# Varying a nanobody against a DUF1822 family protein

The nanobody in this series covers a mixed surface on a DUF1822 family protein from Oscillatoriales. Helix, strand and loop residues meet there, placing aromatic and aliphatic side chains among charged ones.

Target sequence: MTQIELKNHPVWQDLTEVIENLDANSLVREHLELCDYKICGYWDEEDKYYEEIILPRSLSAELVSNSIGVTNKKRWIQIKFVLKANNLLAQKLGELTIIYDENLQFLDENWQINIEFV

Starting nanobody: QVQLVESGGGMVQPGGSLRLSCAASGFNFFLYFMSWVRRAPGKGPEWVSTIFNNGATTDYADSVKGRFTISRDNAKNTLYLQMNSLKPEDTALYYCAKVDFDGGEDSYYWGQGTQVTVSS

Predicted complex (target, then binder):
Amino acid sequence: MTQIELKNHPVWQDLTEVIENLDANSLVREHLELCDYKICGYWDEEDKYYEEIILPRSLSAELVSNSIGVTNKKRWIQIKFVLKANNLLAQKLGELTIIYDENLQFLDENWQINIEFV
Amino acid sequence: QVQLVESGGGMVQPGGSLRLSCAASGFNFFLYFMSWVRRAPGKGPEWVSTIFNNGATTDYADSVKGRFTISRDNAKNTLYLQMNSLKPEDTALYYCAKVDFDGGEDSYYWGQGTQVTVSS
């Protein structure tokens, strides 16, 4: 009976190579351009509603994490970014998580925005 | 905190028409496919129609094809369902639905629904 040894399994190097070869900067810029640097409809943590939040086009997006998920039927890539103002204070504007399928097609997004800095 | 608020339901005679609206907030509406789902008394949910994020590609359940028209206005974050030639079997609570990706499993977020009643 064959047992899978996960700790030393070669899949971990393959996954690392996939993550290292993702062009996260291009992905986030393509997504921001698709959204025209806008968030349509946002509820903050105090349940205040904003019909539109406009992000500065000069923002920097820094990769925070990548993850690859697998279930019985699905594979996906989740990429999380921190968004910062392009100024001396580098104020954190918020976070953006984008989820893609295995073909890099959009599945979902999640925003967390610091309203006071946008 | 996705919110979907359906409206436009009511009582109508067979052969009549209604237009349902769904006001969406808390997400970038234009990125997502949107659907209408209905629940008749004593039945589980039944898919009615889906519209792609581009607003042009649509699909319908056979039972409503030719009678119902789904549309969206991405500038207003609003989904619509024009229902014509209504039949008693269209009586149901109608929900606006958004796919919600949760850890590799699709689930749906939907609103409170709007009641459509077709009776003579």

All structures and binding outcomes here come from prediction, and none has been measured. Residues are numbered sequentially along each chain, without an antibody numbering scheme. Each candidate is made from the running best, initially the starting nanobody, and compared with it.

## Candidate 1

The first substitution is Tyr32 to His in the binder's CDR1 loop. The tyrosine rests against target Phe106 and Asp108, and hydrogen bonds to Asp108 and the Glu109 backbone. The predicted effect is negative, so tyrosine stays. The variant cannot be placed reliably on the target, perhaps because the shorter histidine fails to reach the same partners.

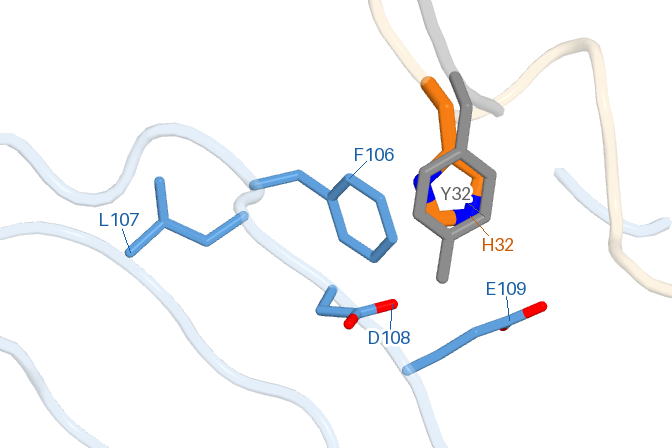
Tyr32 to His, with the old side chain in gray, the new one in orange, and target Phe106 through Glu109 in blue. Each close-up shows one of several predicted models, with close polar atoms joined by dashes; the text counts only contacts that most of the models share.

## Candidate 2

Tyr32 to Arg replaces the same binder ring beside target Phe106, Asp108 and Glu109. This candidate ranks lower and is set aside. Its binding geometry is uncertain. Arginine could in principle pair with the acidic residues, but charge apparently does not replace the fit of tyrosine.

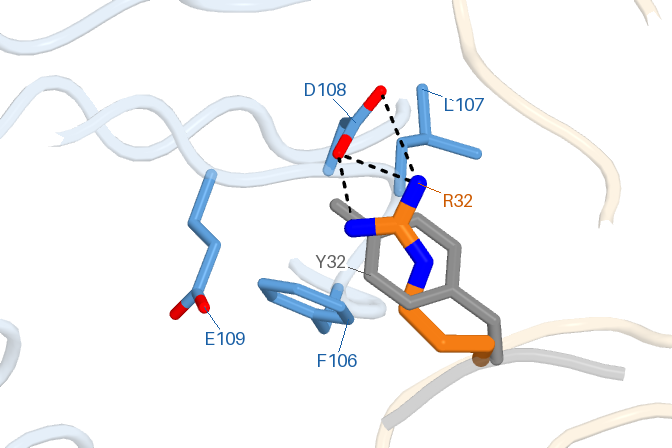
Tyr32 to Arg beside target Phe106, Leu107, Asp108 and Glu109.

## Candidate 3

Gly26 to Glu adds a side chain where the binder's CDR1 makes a backbone-to-backbone hydrogen bond with target Gly41. The substitution is predicted to be neutral and is not kept. Glutamate meets target Tyr49, but the backbone bond disappears and binder Asn28 no longer lies against target Glu109. The gain and losses may cancel.

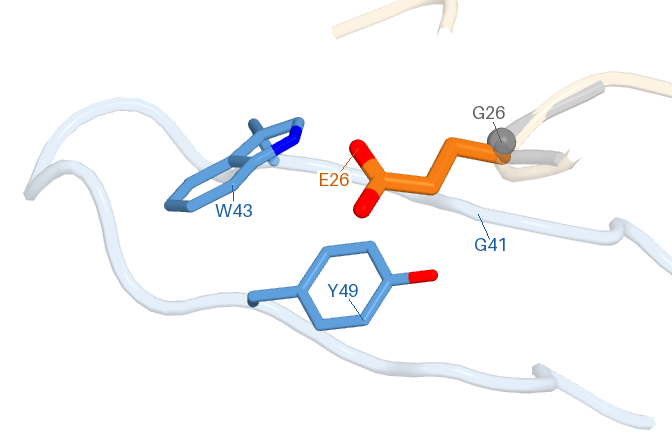
Gly26 to Glu near target Gly41, Trp43 and Tyr49, with the old binder laid onto the new pose.

## Candidate 4

In the binder's CDR3 loop, Asp106 to Trp replaces a residue that forms a salt bridge with target Lys74. The candidate ranks about level, leaving the running best unchanged. Tryptophan contacts target Leu107, which binder Phe101 gives up, and binder Gly104 gains a backbone hydrogen bond to target Thr71. The salt bridge thus appears replaceable.

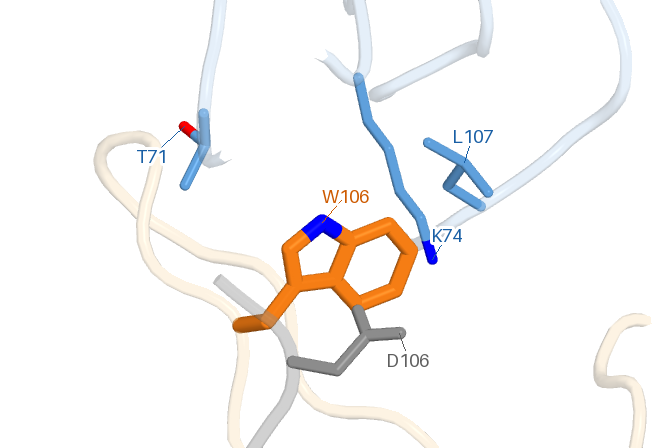
Asp106 to Trp with target Thr71, Lys74 and Leu107.

## Candidate 5

Leu31 to Met and Asp106 to Asn are made together. The binder's CDR1 leucine nestles among target His31, Cys35, Phe106 and Glu109, while the aspartate pairs with target Lys74. The variant is expected to be a weaker binder, and both substitutions are dropped. No dependable model of the complex emerges, and the loss cannot be assigned to either one.

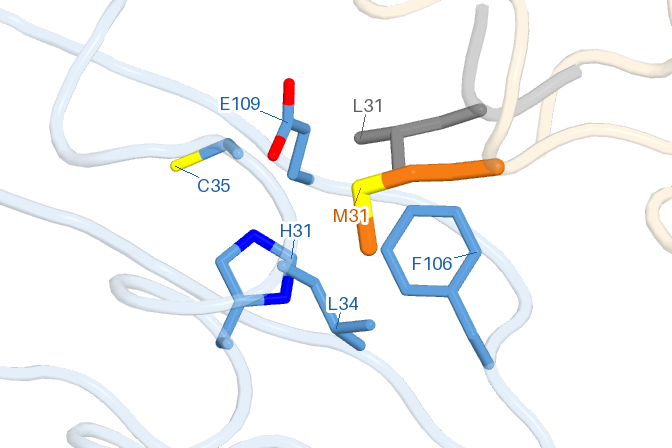
Leu31 to Met among target His31, Leu34, Cys35, Phe106 and Glu109.

## Candidate 6

Leu31 to Phe and Tyr32 to His alter neighboring binder residues that both contact target Phe106 and Glu109. The predicted effect is strongly negative, and neither is kept. The binder's placement is unresolved. Since histidine alone costs less, the bulky phenylalanine probably adds a penalty in this combination.

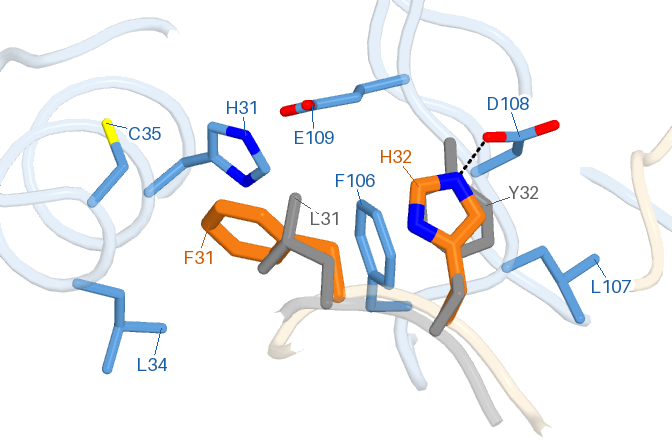
Leu31 to Phe and Tyr32 to His with target His31, Leu34, Cys35 and Phe106 through Glu109.

## Candidate 7

Phe27 to Arg and Phe30 to Gly replace two rings in the binder's CDR1. The first only grazes target Cys40 and Gly41, whereas the second leans on the target's helical Leu34 and Cys35. The candidate ranks far lower and is discarded. It has no trustworthy bound arrangement. Glycine removes hydrophobic surface and arginine may disturb the loop's shape, but their effects cannot be separated.

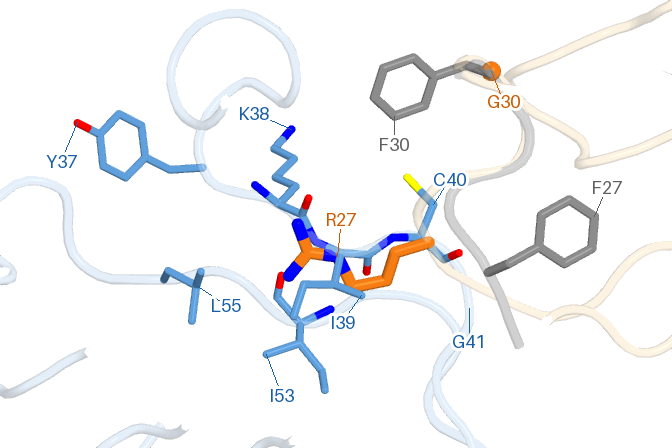
Phe27 to Arg and Phe30 to Gly near target Tyr37 through Gly41, with the variant laid onto the earlier design's pose.

## Candidate 8

Gly26 to Arg changes the binder residue whose backbone bonds to target Gly41. The substitution is predicted to be beneficial, and this candidate becomes the running best. Like glutamate, arginine reaches target Tyr49 at the expense of the backbone bond and the packing of binder Asn28 against target Glu109. The difference may therefore lie in its positive guanidinium group, which can interact favorably with an aromatic ring.

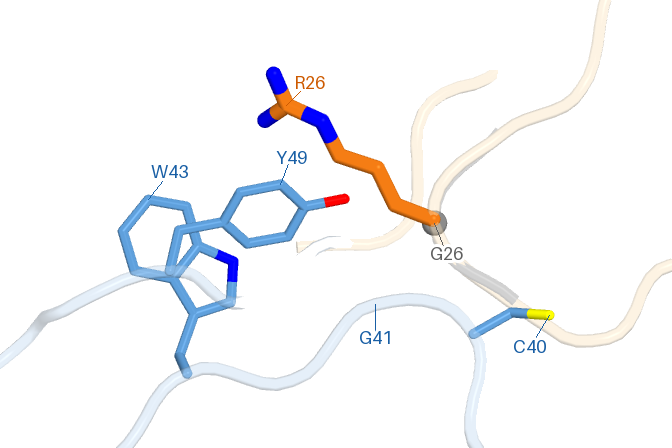
Gly26 to Arg near target Cys40, Gly41, Trp43 and Tyr49, with the old binder laid onto the new pose.

## Candidate 9

Tyr32 to Arg is paired with Glu105 to Gln. The binder's tyrosine engages target Phe106 and Asp108, while its CDR3 glutamate has no lasting partner on the target. The pair ranks lower and is not retained. The complex is too uncertain to interpret, though candidate 2 suggests that replacing the tyrosine could suffice to explain the drop.

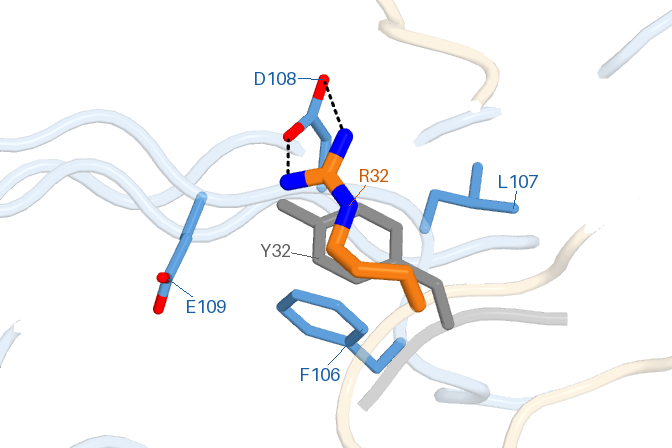
Tyr32 to Arg alongside target Phe106 through Glu109.

## Candidate 10

Leu31 to Asn alters the binder side chain lying among target His31, Cys35, Phe106 and Glu109. A much weaker binder is expected, so leucine remains. No clear binding mode is found. Asparagine is similar in size but polar, which suggests that this site depends on hydrophobic contact.

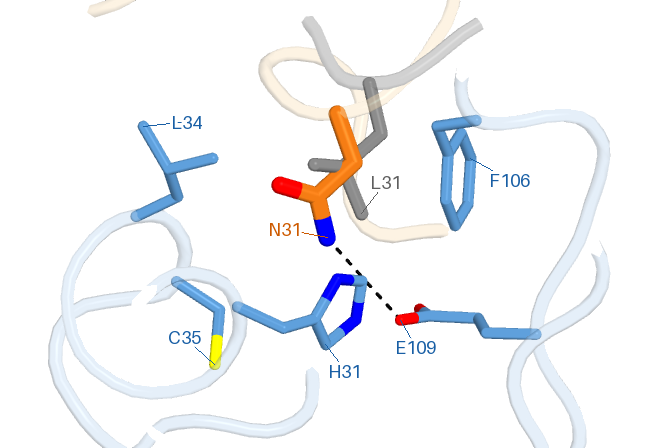
Leu31 to Asn among target His31, Leu34, Cys35, Phe106 and Glu109.

## Candidate 11

Phe52 to Thr shrinks a binder CDR2 residue that only brushes target Gln105. The predicted effect is negligible, and the running best stands. Threonine makes no persistent target contact, consistent with a position at the margin of the interface.

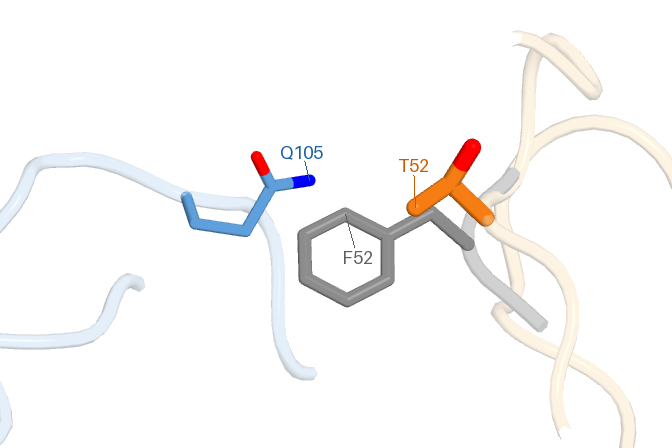
Phe52 to Thr near target Gln105.

## Candidate 12

Asp100 to Ser removes a charge from the binder's CDR3. The aspartate has no stable target contact in the running best, although it lies near target Asp108 in the starting model. The predicted effect is positive, and serine joins Arg26 in the running best. It lightly contacts Asp108, while binder Leu31 and Phe101 lose their packing against target Cys35 and Asp108, respectively. Relief of repulsion between the two acids is a plausible reason for the gain.

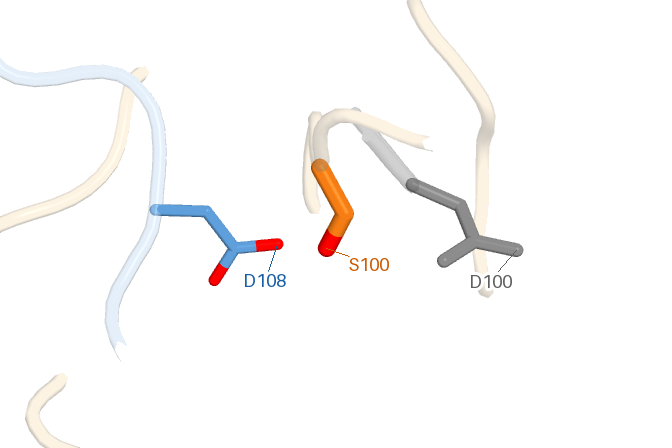
Asp100 to Ser near target Asp108.

## Candidate 13

Phe30 to Leu and Phe33 to Arg are combined in the binder's CDR1. Phe30 covers target Leu34 and Cys35, and Phe33 lies against target Gln105. This candidate ranks far higher, and both substitutions enter the running best.

Leu30 retains only target Leu34, which binder Leu31 now also contacts, while binder Asn28 loses its hydrogen bond to target Glu109. Arg33 sits near the like charge of target Lys74. The leucines may fit the helix better, but these contacts do not explain so large a gain, and neither substitution can be credited alone.

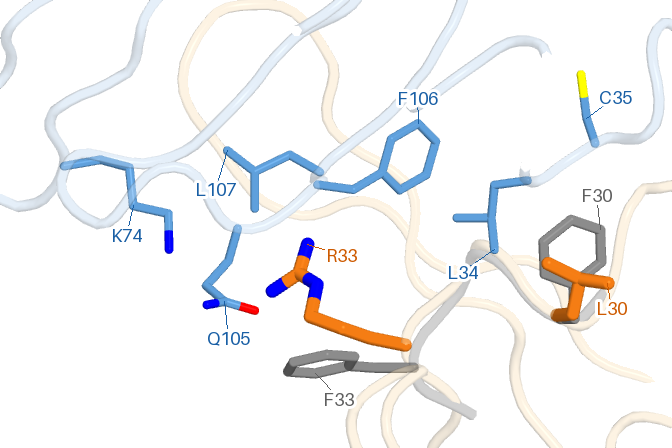
Phe30 to Leu and Phe33 to Arg with target Leu34, Cys35, Lys74 and Gln105 through Leu107.

## Candidate 14

Asp106 to Glu lengthens a binder side chain that now only skims target Lys74. It is predicted to be deleterious, so aspartate stays. Glutamate lies against Lys74 and forms a salt bridge, while binder Phe101 loses contact with that lysine. Binder Arg33 gains a salt bridge to target Asp101, and binder Gly104 a backbone hydrogen bond to target Thr71. The added polar contacts leave the decline unexplained, unless the lost packing matters more.

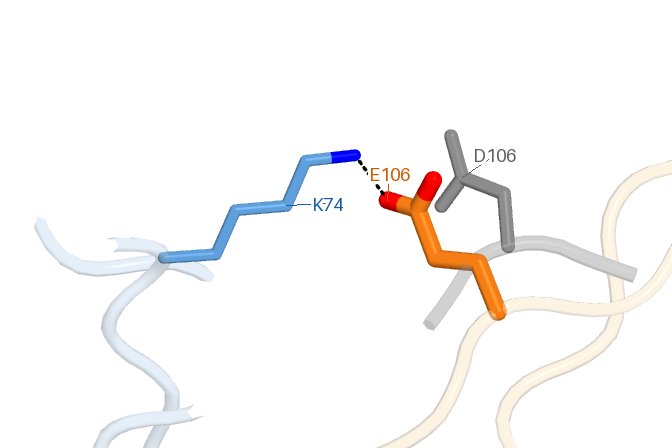
Asp106 to Glu beside target Lys74.

## Candidate 15

Tyr32 to Ile replaces the binder ring that contacts target Phe106 and hydrogen bonds to target Asp108. The variant ranks lower and is not carried forward. Isoleucine scarcely reaches either residue, and binder Leu31 also loses Phe106. New contacts from binder Arg33 to target Leu107 and from binder Phe52 to target Gln105 apparently do not compensate. Taken with histidine and arginine, this suggests that the site favors tyrosine's combination of ring and hydroxyl.

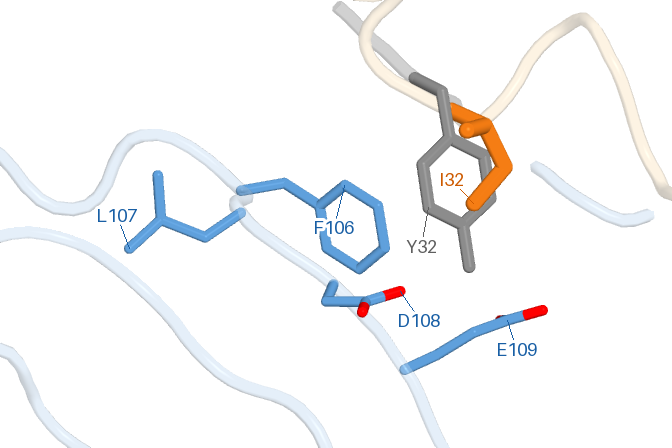
Tyr32 to Ile beside target Phe106 through Glu109.

## Candidate 16

Phe101 to Lys changes a binder CDR3 residue that sits among target Lys74, Trp76, Ile99 and Leu107 and makes a backbone hydrogen bond to target Asp108. The predicted effect is negative, and phenylalanine is retained. Lysine preserves the backbone bond and the aliphatic contacts but loses Lys74 and Trp76. A ring probably fills this patch better and avoids bringing another positive charge toward Lys74.

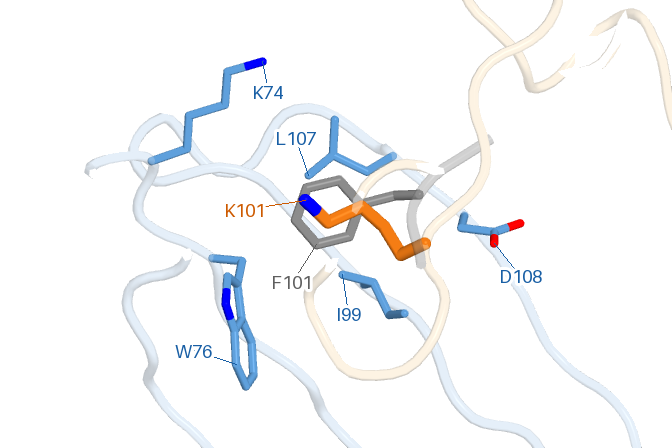
Phe101 to Lys among target Lys74, Trp76, Ile99, Leu107 and Asp108.

## What the predictions favor

The best design overall is candidate 13, carrying Gly26 to Arg, Phe30 to Leu, Phe33 to Arg and Asp100 to Ser. It ranks far higher than the start, and its interface is predicted with confidence.

Final sequence: QVQLVESGGGMVQPGGSLRLSCAASRFNFLLYRMSWVRRAPGKGPEWVSTIFNNGATTDYADSVKGRFTISRDNAKNTLYLQMNSLKPEDTALYYCAKVSFDGGEDSYYWGQGTQVTVSS

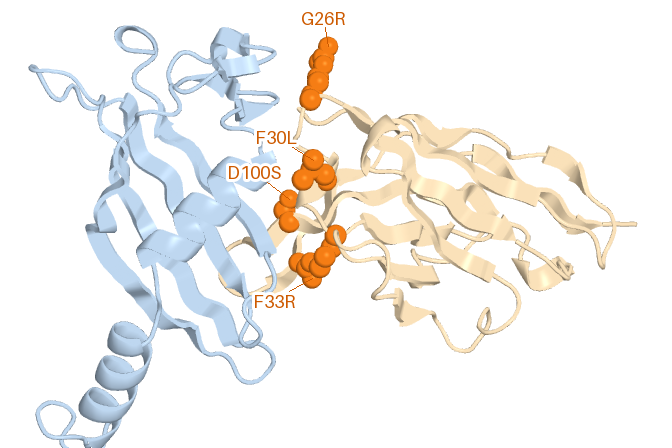
The whole final complex, with the target in pale blue, the binder in pale orange, and side chains that differ from the start as orange spheres.

Binder positions 31, 32 and 101 appear to carry the interface. The predictions favor leucine at 31 between the target helix and Phe106, tyrosine at 32 against target Phe106 and Asp108, and phenylalanine at 101 in the patch around target Trp76. Around this core, they favor arginine at 26 against target Trp43 and Tyr49, and a small, uncharged serine at 100. Binder Leu30 and Arg33 are supported only as a pair.

The same predictions argue against a polar residue at binder position 31, replacing the rings at 32 or 101, and an acid at 100 near target Asp108. They also give no reason to pursue a salt bridge to target Lys74 at the expense of the packing around binder Phe101.